# Mutations in an antibody Fv directed at an Aquificota toxin

The target is a toxin from Aquificota: MVFTWDTDKNQKLKNSEDRNFKGFEDVILAILEDRLLDILENKNYPNQVILVVEIEDYIYAVPTILSIEEYEEGKTIFAEFKTLYPSRKLSKMYKGGKKNE

The starting Fv, numbered sequentially along each chain, is: VH: EVQLVESGGGLVKPGGSLKLSCAASGFTFSKKRMSWVRQSPEKRLEWVAEVKWDGSAKYYPDTLTGRFTISRDNAKNTLYLEMTSLRSEDTAMYYCASLSLHSSYWGQGTLVTVSA VL: DIVMTQSPSSLAVSVGEKVTMSCRSSQSDGNSLILLLLLAWFQQKPGQSPKMLIYWGFIRASGVPDRFTGSGSGTDFTLTISSVQAEDLAVYYCKQSGQGITFGGGTKLEIK

Predicted starting complex, target first:
């Protein structure tokens, strides 16, 4: 998987208390640590998905443009992270009990 | 080397109870979601339960809710499945597993036979 | 409930032949890319536990030979073995990981 993002956006996120000072590097680390919990449809932007990740004690939504492209010797996933935010709704779905009872 | 070793399977009568254990080694157990998956005599695989790495969330299919309880002890690197009100259709090989969207670890399974 | 339907239920081929097997999701209202990325393929050799072969629909797990290829569109997914080897004798399962976890019924591959 190849990751990209807007550098200015990432810097703003890392300086934001509302985002617990998390940036896209934290999303990559979460994915590498098996903390990518789900991939959801983005109702507001049909060309995007929402990556559901846990970073420390919080569940984050990460709106992302995903594409599958030929890269070197095969297909790979290109992931452009758009933003990230902690989500109370997703926390209820993934912290308080059953994912799909 | 990752190892998951199940134990506690056996023969039990319908309506009985059984508690399975799974000893984990070779990875950081407390960082992984853990699951039980069973395989019927017809070789059908069915996810049975999952517990979050810290034990704070537990998941079950609707058909098994109320009869099975998953738990973990991170100090002992051990996963558990408590099964009650067992029925003949619960006869299966029960696997301890860690399933994520991009990796899996599986034990060798422990056989549970529910028969009169 | 999401049902994953695999076909054929079994097949037998000679070493070197190409094998294609399919998996279909009952979830018709899902985003095609998301359905693909929540799909994995497992291989279970005789007497062994399952092993992840393909994840995120088409990415090979570590140590999996490049003769194994996953693909899919909509609710239809395919595992292809470009040139079957004797060690590929196994049952192959697809798994979806959306709302809940569901395995397909399996495709048994035999080597003539």
């Amino acid at each position: 998987m190849v990751f990209t993002w807007d550098t200015d956006k990432n810097q703003k996120l890392k300086n934001s208390e509302d985002r617990n000072f998390k940036g896209f590097e934290d999303v990559i680390l979460a994915i590498l640590e098996d903390r990518l919990l789900d991939i959801l449809e983005n109702k507001n932007y049909p060309n995007q998905v929402i990556l559901v990740v846990e970073i420390e004690d919080y569940i984050y939504a990460v709106p992302t443009i995903l594409s599958i492209e030929e890269y070197e010797e095969g297909k790979t996933i290109f992931a452009e992270f758009k933003t990230l935010y902690p989500s109370r709704k997703l926390s209820k779905m993934y912290k308080g009990g059953k994912k799909n009872e | 080397e990752v190892q998951l070793v199940e134990s506690g399977g056996g023969l039990v009568k319908p309506g009985g109870s059984l508690k399975l254990s799974c000893a984990a080694s070779g990875f950081t157990f407390s960082k992984k979601r853990m699951s039980w998956v069973r395989q019927s005599p017809e070789k059908r695989l069915e996810w049975v339960a999952e517990v979050k790495w810290d034990g704070s969330a537990k998941y079950y299919p609707d058909t098994l809710t109320g009869r099975f309880t998953i738990s973990r002890d991170n100090a002992k690197n051990t996963l558990y499945l408590e099964m009650t009100s067992l029925r003949s259709e619960d006869t299966a090989m029960y696997y301890c597993a860690s399933l994520s969207l991009h990796s899996s670890y599986w034990g060798q399974g422990t056989l549970v036979t529910v028969s009169a | 409930d999401i049902v994953m339907t695999q076909s054929p239920s079994s097949l037998a081929v000679s070493v070197g032949e190409k094998v294609t097997m399919s998996c279909r999701s009952s979830q018709s209202d899902g985003n095609s890319l998301i359905l693909l990325l929540l799909l994995a393929w497992f291989q279970q050799k005789p007497g062994q536990s399952p092993k992840m072969l393909i994840y995120w629909g088409f990415i090979r797990a570590s140590g999996v030979p490049d003769r194994f290829t996953g693909s899919g569109s909509g609710t239809d997914f395919t595992l292809t073995i470009s040139s079957v080897q004797a060690e590929d004798l196994a049952v192959y399962y697809c798994k979806q990981s959306g709302q809940g976890i569901t395995f397909g019924g399996g495709t048994k591959l035999e080597i003539k």

All structures and effects on binding are computed rather than measured.

## Design 1: heavy S to G at position 100 and H to R at 102; light Q to R at 99

Together, these mutations are predicted to enhance affinity. Heavy H102 hydrogen-bonds to the backbone of target I31, whereas R102 bonds to and packs against target L32 and D34. Heavy G100 recedes from target D34, and neighbouring heavy L101 gains a backbone bond to that aspartate. Light R99 finds no lasting partner, so a better-seated heavy loop seems the likelier explanation. This becomes the working design.

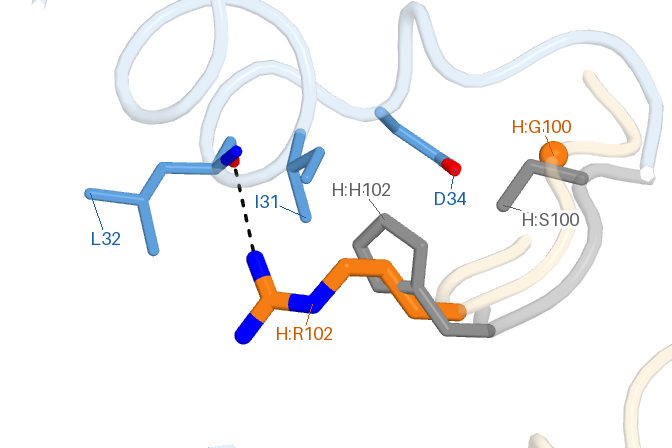
Heavy H to R at position 102 and S to G at 100, with old side chains gray, new ones orange and target I31, L32 and D34 blue. Throughout, dashed lines are the polar contacts of just the one model drawn; the discussion ignores those that don't recur across predictions.

## Design 2: heavy Y to F at position 59, G to E at 100 and R to G at 102; light L to W at 38

Adding these mutations should weaken predicted binding. Lacking a hydroxyl, heavy F59 loses the bond to the backbone of target Y94. Heavy G102 gives up the arginine's contacts, and heavy E100 brings negative charge beside target D34. These costs apparently outweigh new contacts, including that of light W38 with target D38.

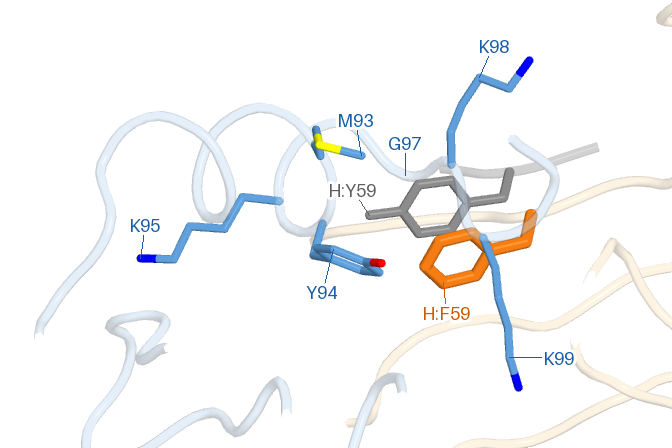
Heavy Y to F at position 59, with target Y94, G97, K98 and K99.

## Design 3: heavy S to D at positions 56 and 103; light L to R at 33

The computed verdict is a greatly impaired binder. Heavy S103 hydrogen-bonds to target D34, which D103 probably repels. Light R33 exchanges hydrophobic packing against target L66 and I68 for a bond to the L66 backbone, while heavy D56 holds no contact.

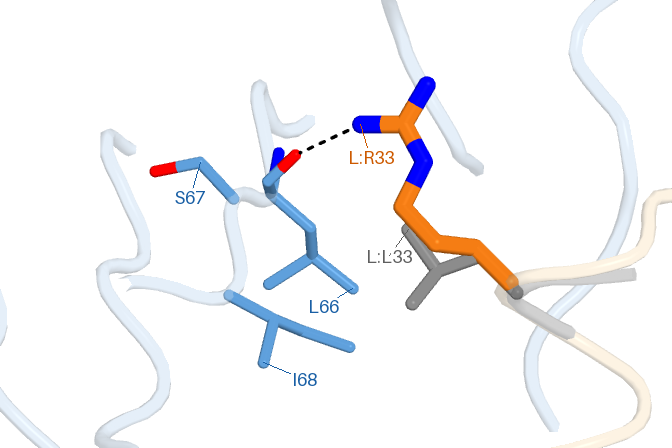
Light L to R at position 33, with target L66, S67 and I68.

## Design 4: heavy K to R at position 32 and A to G at 57

Modelled with the target, this variant appears to bind more strongly. Heavy K32 only grazes target D34, but R32 forms a salt bridge with it. Heavy G57 loses packing against target K95, yet heavy K52, W53 and Y59 gain contacts along target M93 to K95, perhaps because glycine leaves room. Either mutation could be responsible, and both enter the working design.

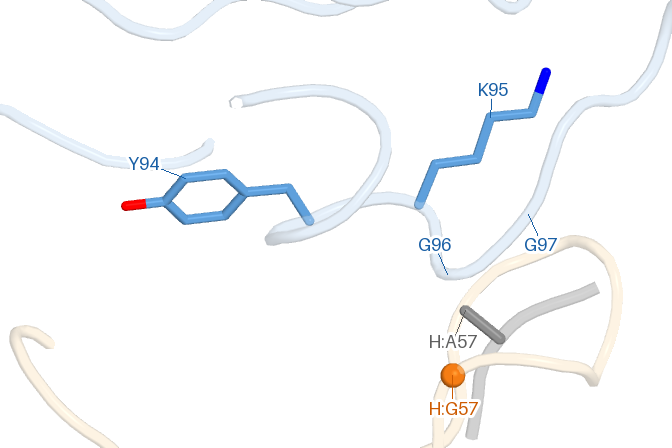
Heavy A to G at position 57, with target Y94 to G97.

## Design 5: heavy S to T at position 103; light G to S at 30

Set against the working design, this variant is predicted to bind about equally well. Heavy T103 keeps a hydroxyl and the bonds to target D34, and light S30, like glycine, only brushes target E41. Neither mutation is kept.

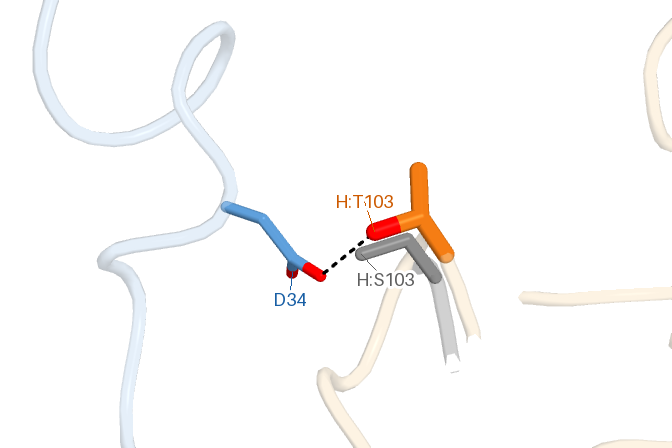
Heavy S to T at position 103, with target D34.

## Design 6: heavy S to R at position 56; light L to D at 37

This pair is expected to bind far more loosely. No reliable pose emerges, leaving only the old contacts as a guide. Heavy S56 bonds to the backbone of target G96, and light L37 lies against target I39 and I77, where burying a carboxylate would probably be costly.

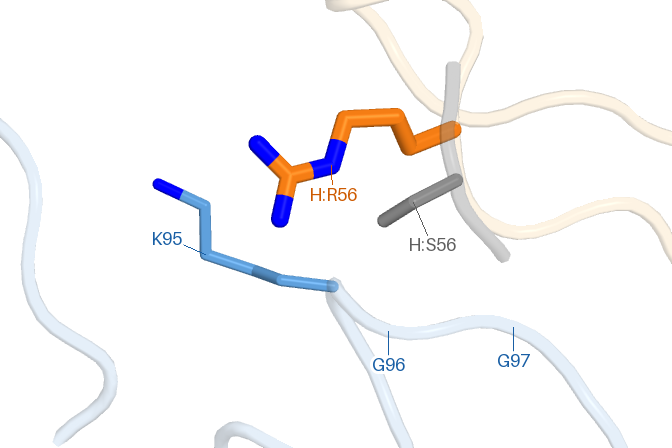
Heavy S to R at position 56, with target K95, G96 and G97.

## Design 7: heavy W to G at position 53, D to R at 54 and L to Y at 101; light L to F at 38

These mutations reduce predicted affinity. Heavy R54 gains a salt bridge to target D57, while heavy Y101 and light F38 preserve the leucines' contacts. The likeliest cost is removing heavy W53, whose broad ring covers target L37, E54, I59 and K95.

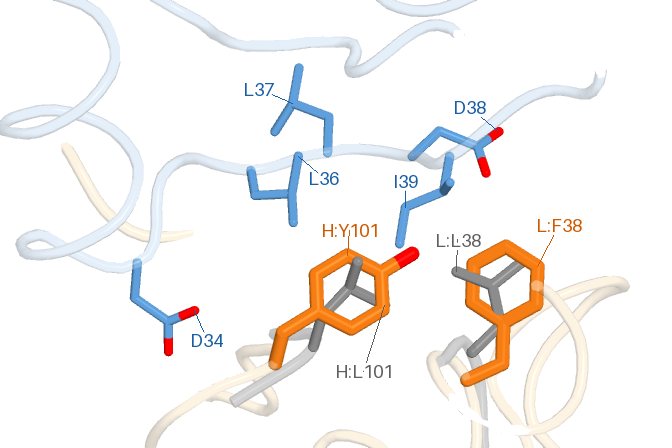
Heavy L to Y at position 101 and light L to F at 38, with target D34, L36, D38 and I39.

## Design 8: heavy K to Q at position 31, G to R at 100 and L to V at 101; light N to K at 31

Adding this set should make modelled binding much weaker. Two salt bridges disappear, from heavy K31 to target D57 and from heavy R32 to target D34. The shorter heavy V101 scarcely reaches target L36 and loses its backbone bond, and light K31 loses one to target E41. A new bond from heavy R100 to the target D34 backbone apparently cannot compensate.

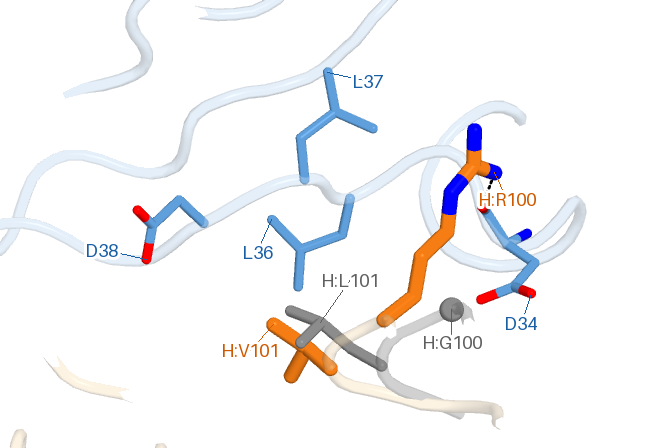
Heavy L to V at position 101 and G to R at 100, with target D34, L36 and L37.

## Design 9: heavy R to D at position 32, R to Y at 33 and G to I at 100; light I to L at 34

The prediction is a severely impaired binder, with a pose too uncertain to interpret. Reversing the charge of heavy R32 plausibly turns attraction to target D34 into repulsion. The packing of heavy R33 against target L37, and of light I34 against target I39 to E41 and V49, may also suffer.

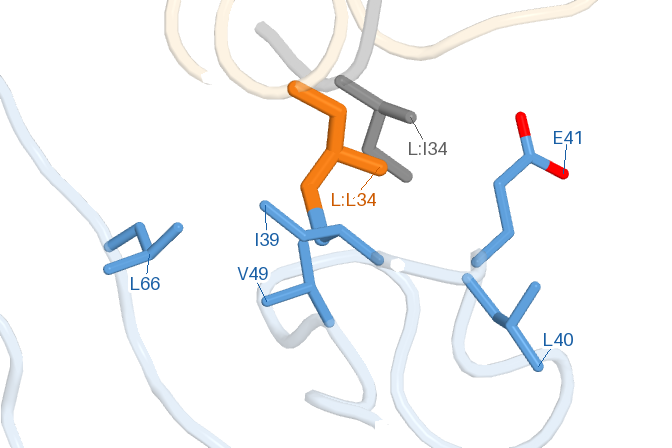
Light I to L at position 34, with target I39, L40, E41 and V49.

## Design 10: heavy K to T at position 58; light G to S at 30 and I to V at 59

In the modelled complex, this variant seems no different as a binder. All three positions touch the target faintly at most, before and after, and heavy Y59 loses its bond to target M93 without evident cost. The working design stands.

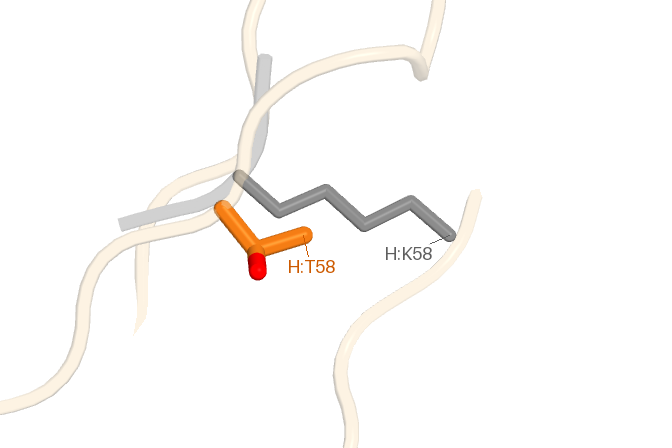
Heavy K to T at position 58, with no target residue near enough to draw.

## Design 11: heavy G to D at position 100; light L to V at 36

Compared with the working design, this is a far weaker predicted binder. Light V36 remains marginal to target I68. Heavy D100 makes no stable contact, and target D34 loses its links to heavy R32 and L101, suggesting that a side chain here unsettles the surrounding loops.

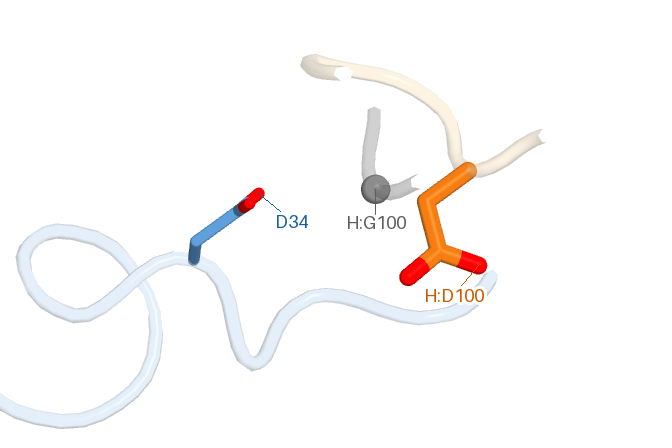
Heavy G to D at position 100, with target D34.

## Design 12: heavy G to W at position 100 and S to D at 103; light L to V at 33

Much looser binding is expected here. Heavy W100 gains packing across target L32 to D34, but that aspartate loses its bonds to heavy position 103, and its salt bridge moves from heavy R32 to R33. Light V33 also seems too short to pack against target L66 and I68.

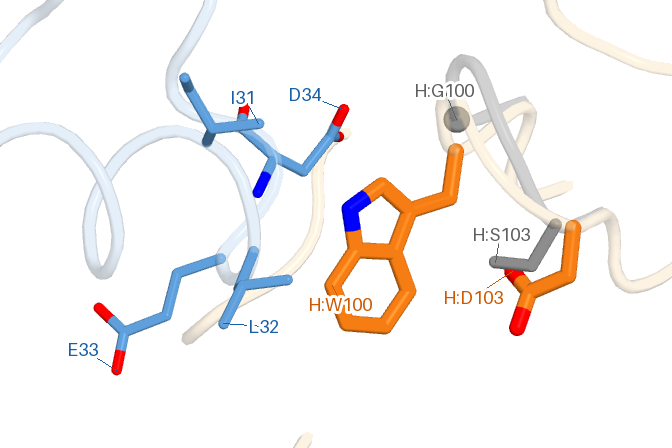
Heavy G to W at position 100 and S to D at 103, with target I31 to D34 and the old binder overlaid on the new pose.

## Design 13: heavy K to T at position 58; light D to L at 29, G to S at 30 and G to L at 100

This combination enhances predicted affinity. Light L29 packs against target E41, replacing an acid that may have repelled it, and light S30 now hydrogen-bonds to the same glutamate. Light R99 gains a backbone bond to target D38, although light L100 and heavy T58 make little or no contact. Since heavy T58 and light S30 also occur in the neutral design 10, one or both leucines probably matter. All four mutations join the working design.

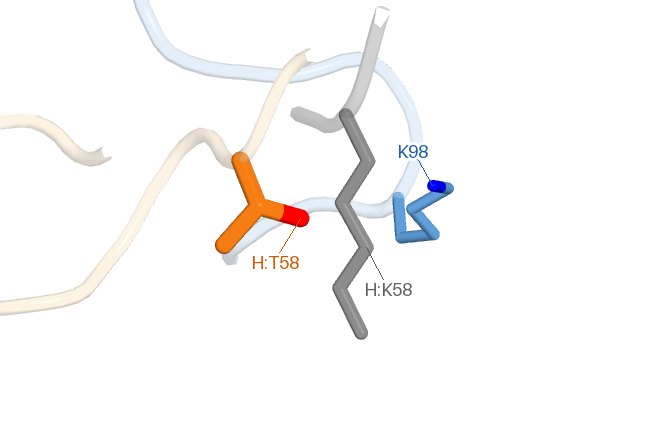
Heavy K to T at position 58, with target K98.

## Design 14: heavy W to H at position 53 and R to Q at 102; light L to F at 37 and R to S at 99

Introducing these mutations should greatly weaken computed binding. Heavy H53, heavy Q102 and light S99 all form hydrogen bonds, but respectively lose packing against target L37 and E54, L32, and M93 and Y94. Light F37 adds target I68 to its contacts, apparently too little to offset those losses.

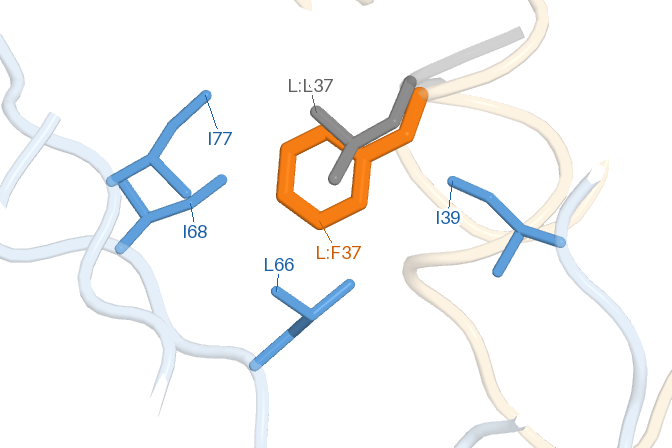
Light L to F at position 37, with target I39, L66, I68 and I77.

## Design 15: heavy G to E at position 57, R to Y at 102 and S to K at 103; light G to M at 98

The modelled verdict is a greatly impaired binder. Heavy Y102 still touches target L32, but neither it nor heavy K103 retains the hydrogen bonds around target D34. Heavy E57 trades a backbone bond with target K95 for packing, and light M98 stays peripheral. The lost bonds are the likely cause.

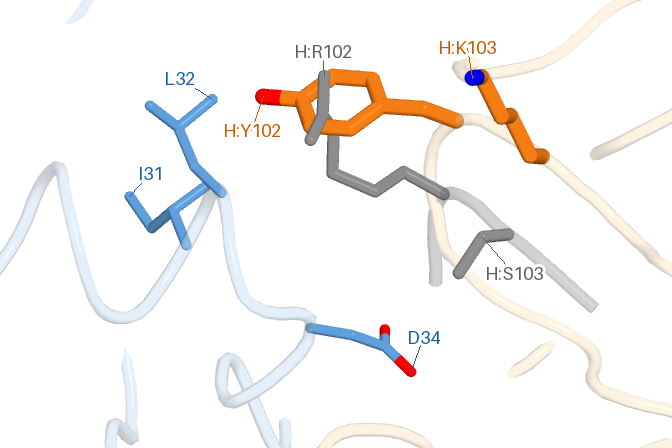
Heavy R to Y at position 102 and S to K at 103, with target I31, L32 and D34.

## Design 16: heavy T to M at position 58, Y to L at 59 and G to K at 100; light G to I at 98

Modelled in complex, this variant appears to bind more weakly, and its pose shifts. Heavy L59 loses the tyrosine's hold on target M93 to G96, while heavy M58 and light I98 find no partner. Heavy K100 reaches target D34, but heavy R32 and L101 lose their bonds to it, possibly through crowding.

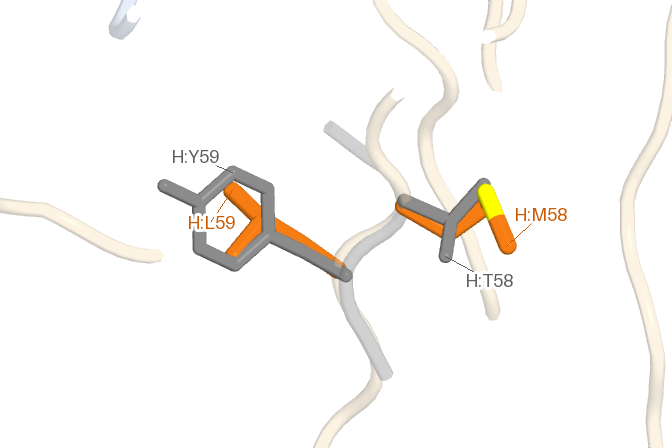
Heavy Y to L at position 59 and T to M at 58, with the old binder overlaid on the new pose and no target residue near enough to draw.

## The final design and what the predictions favor

Design 13, which also carries the mutations of designs 1 and 4, is the best overall and is predicted to bind far better than the start: VH: EVQLVESGGGLVKPGGSLKLSCAASGFTFSKRRMSWVRQSPEKRLEWVAEVKWDGSGTYYPDTLTGRFTISRDNAKNTLYLEMTSLRSEDTAMYYCASLGLRSSYWGQGTLVTVSA VL: DIVMTQSPSSLAVSVGEKVTMSCRSSQSLSNSLILLLLLAWFQQKPGQSPKMLIYWGFIRASGVPDRFTGSGSGTDFTLTISSVQAEDLAVYYCKQSGRLITFGGGTKLEIK

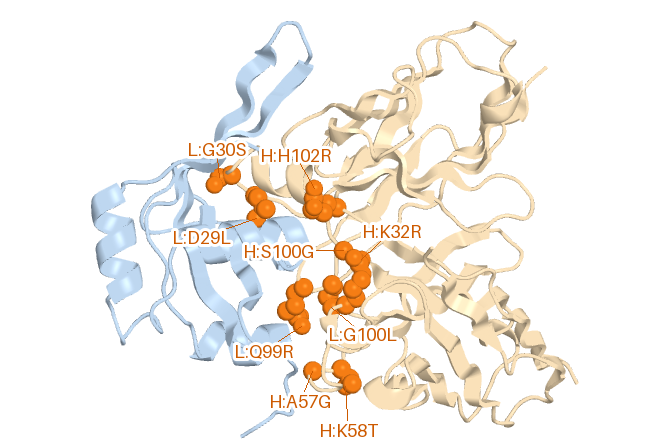
The final complex, with the target pale blue, the binder pale orange and side chains that differ from the start as orange spheres.

The predictions favor surrounding target D34 with heavy-chain partners: a salt bridge from R32, backbone bonds from L101 and R102, and a small hydroxyl side chain at 103, with glycine at 100. They also favor aromatic heavy W53 against target L37 and E54, and heavy Y59 bonding to the backbone of target M93 to K95.

On the light chain, hydrophobic L33, I34, L37, L38, W56 and F58 cover the surface around target I39, L66, I68 and I77. Uncharged light L29, S30 and N31 suit target E41, and the long light R99 reaches target M93 and Y94.

Designs fare worse when they place acids near target D34, replace heavy G100 with something bulky or charged, shrink heavy W53, remove heavy Y59 or R102, or put charge at light 33 or 37. Because every design combines mutations, each preference remains an inference.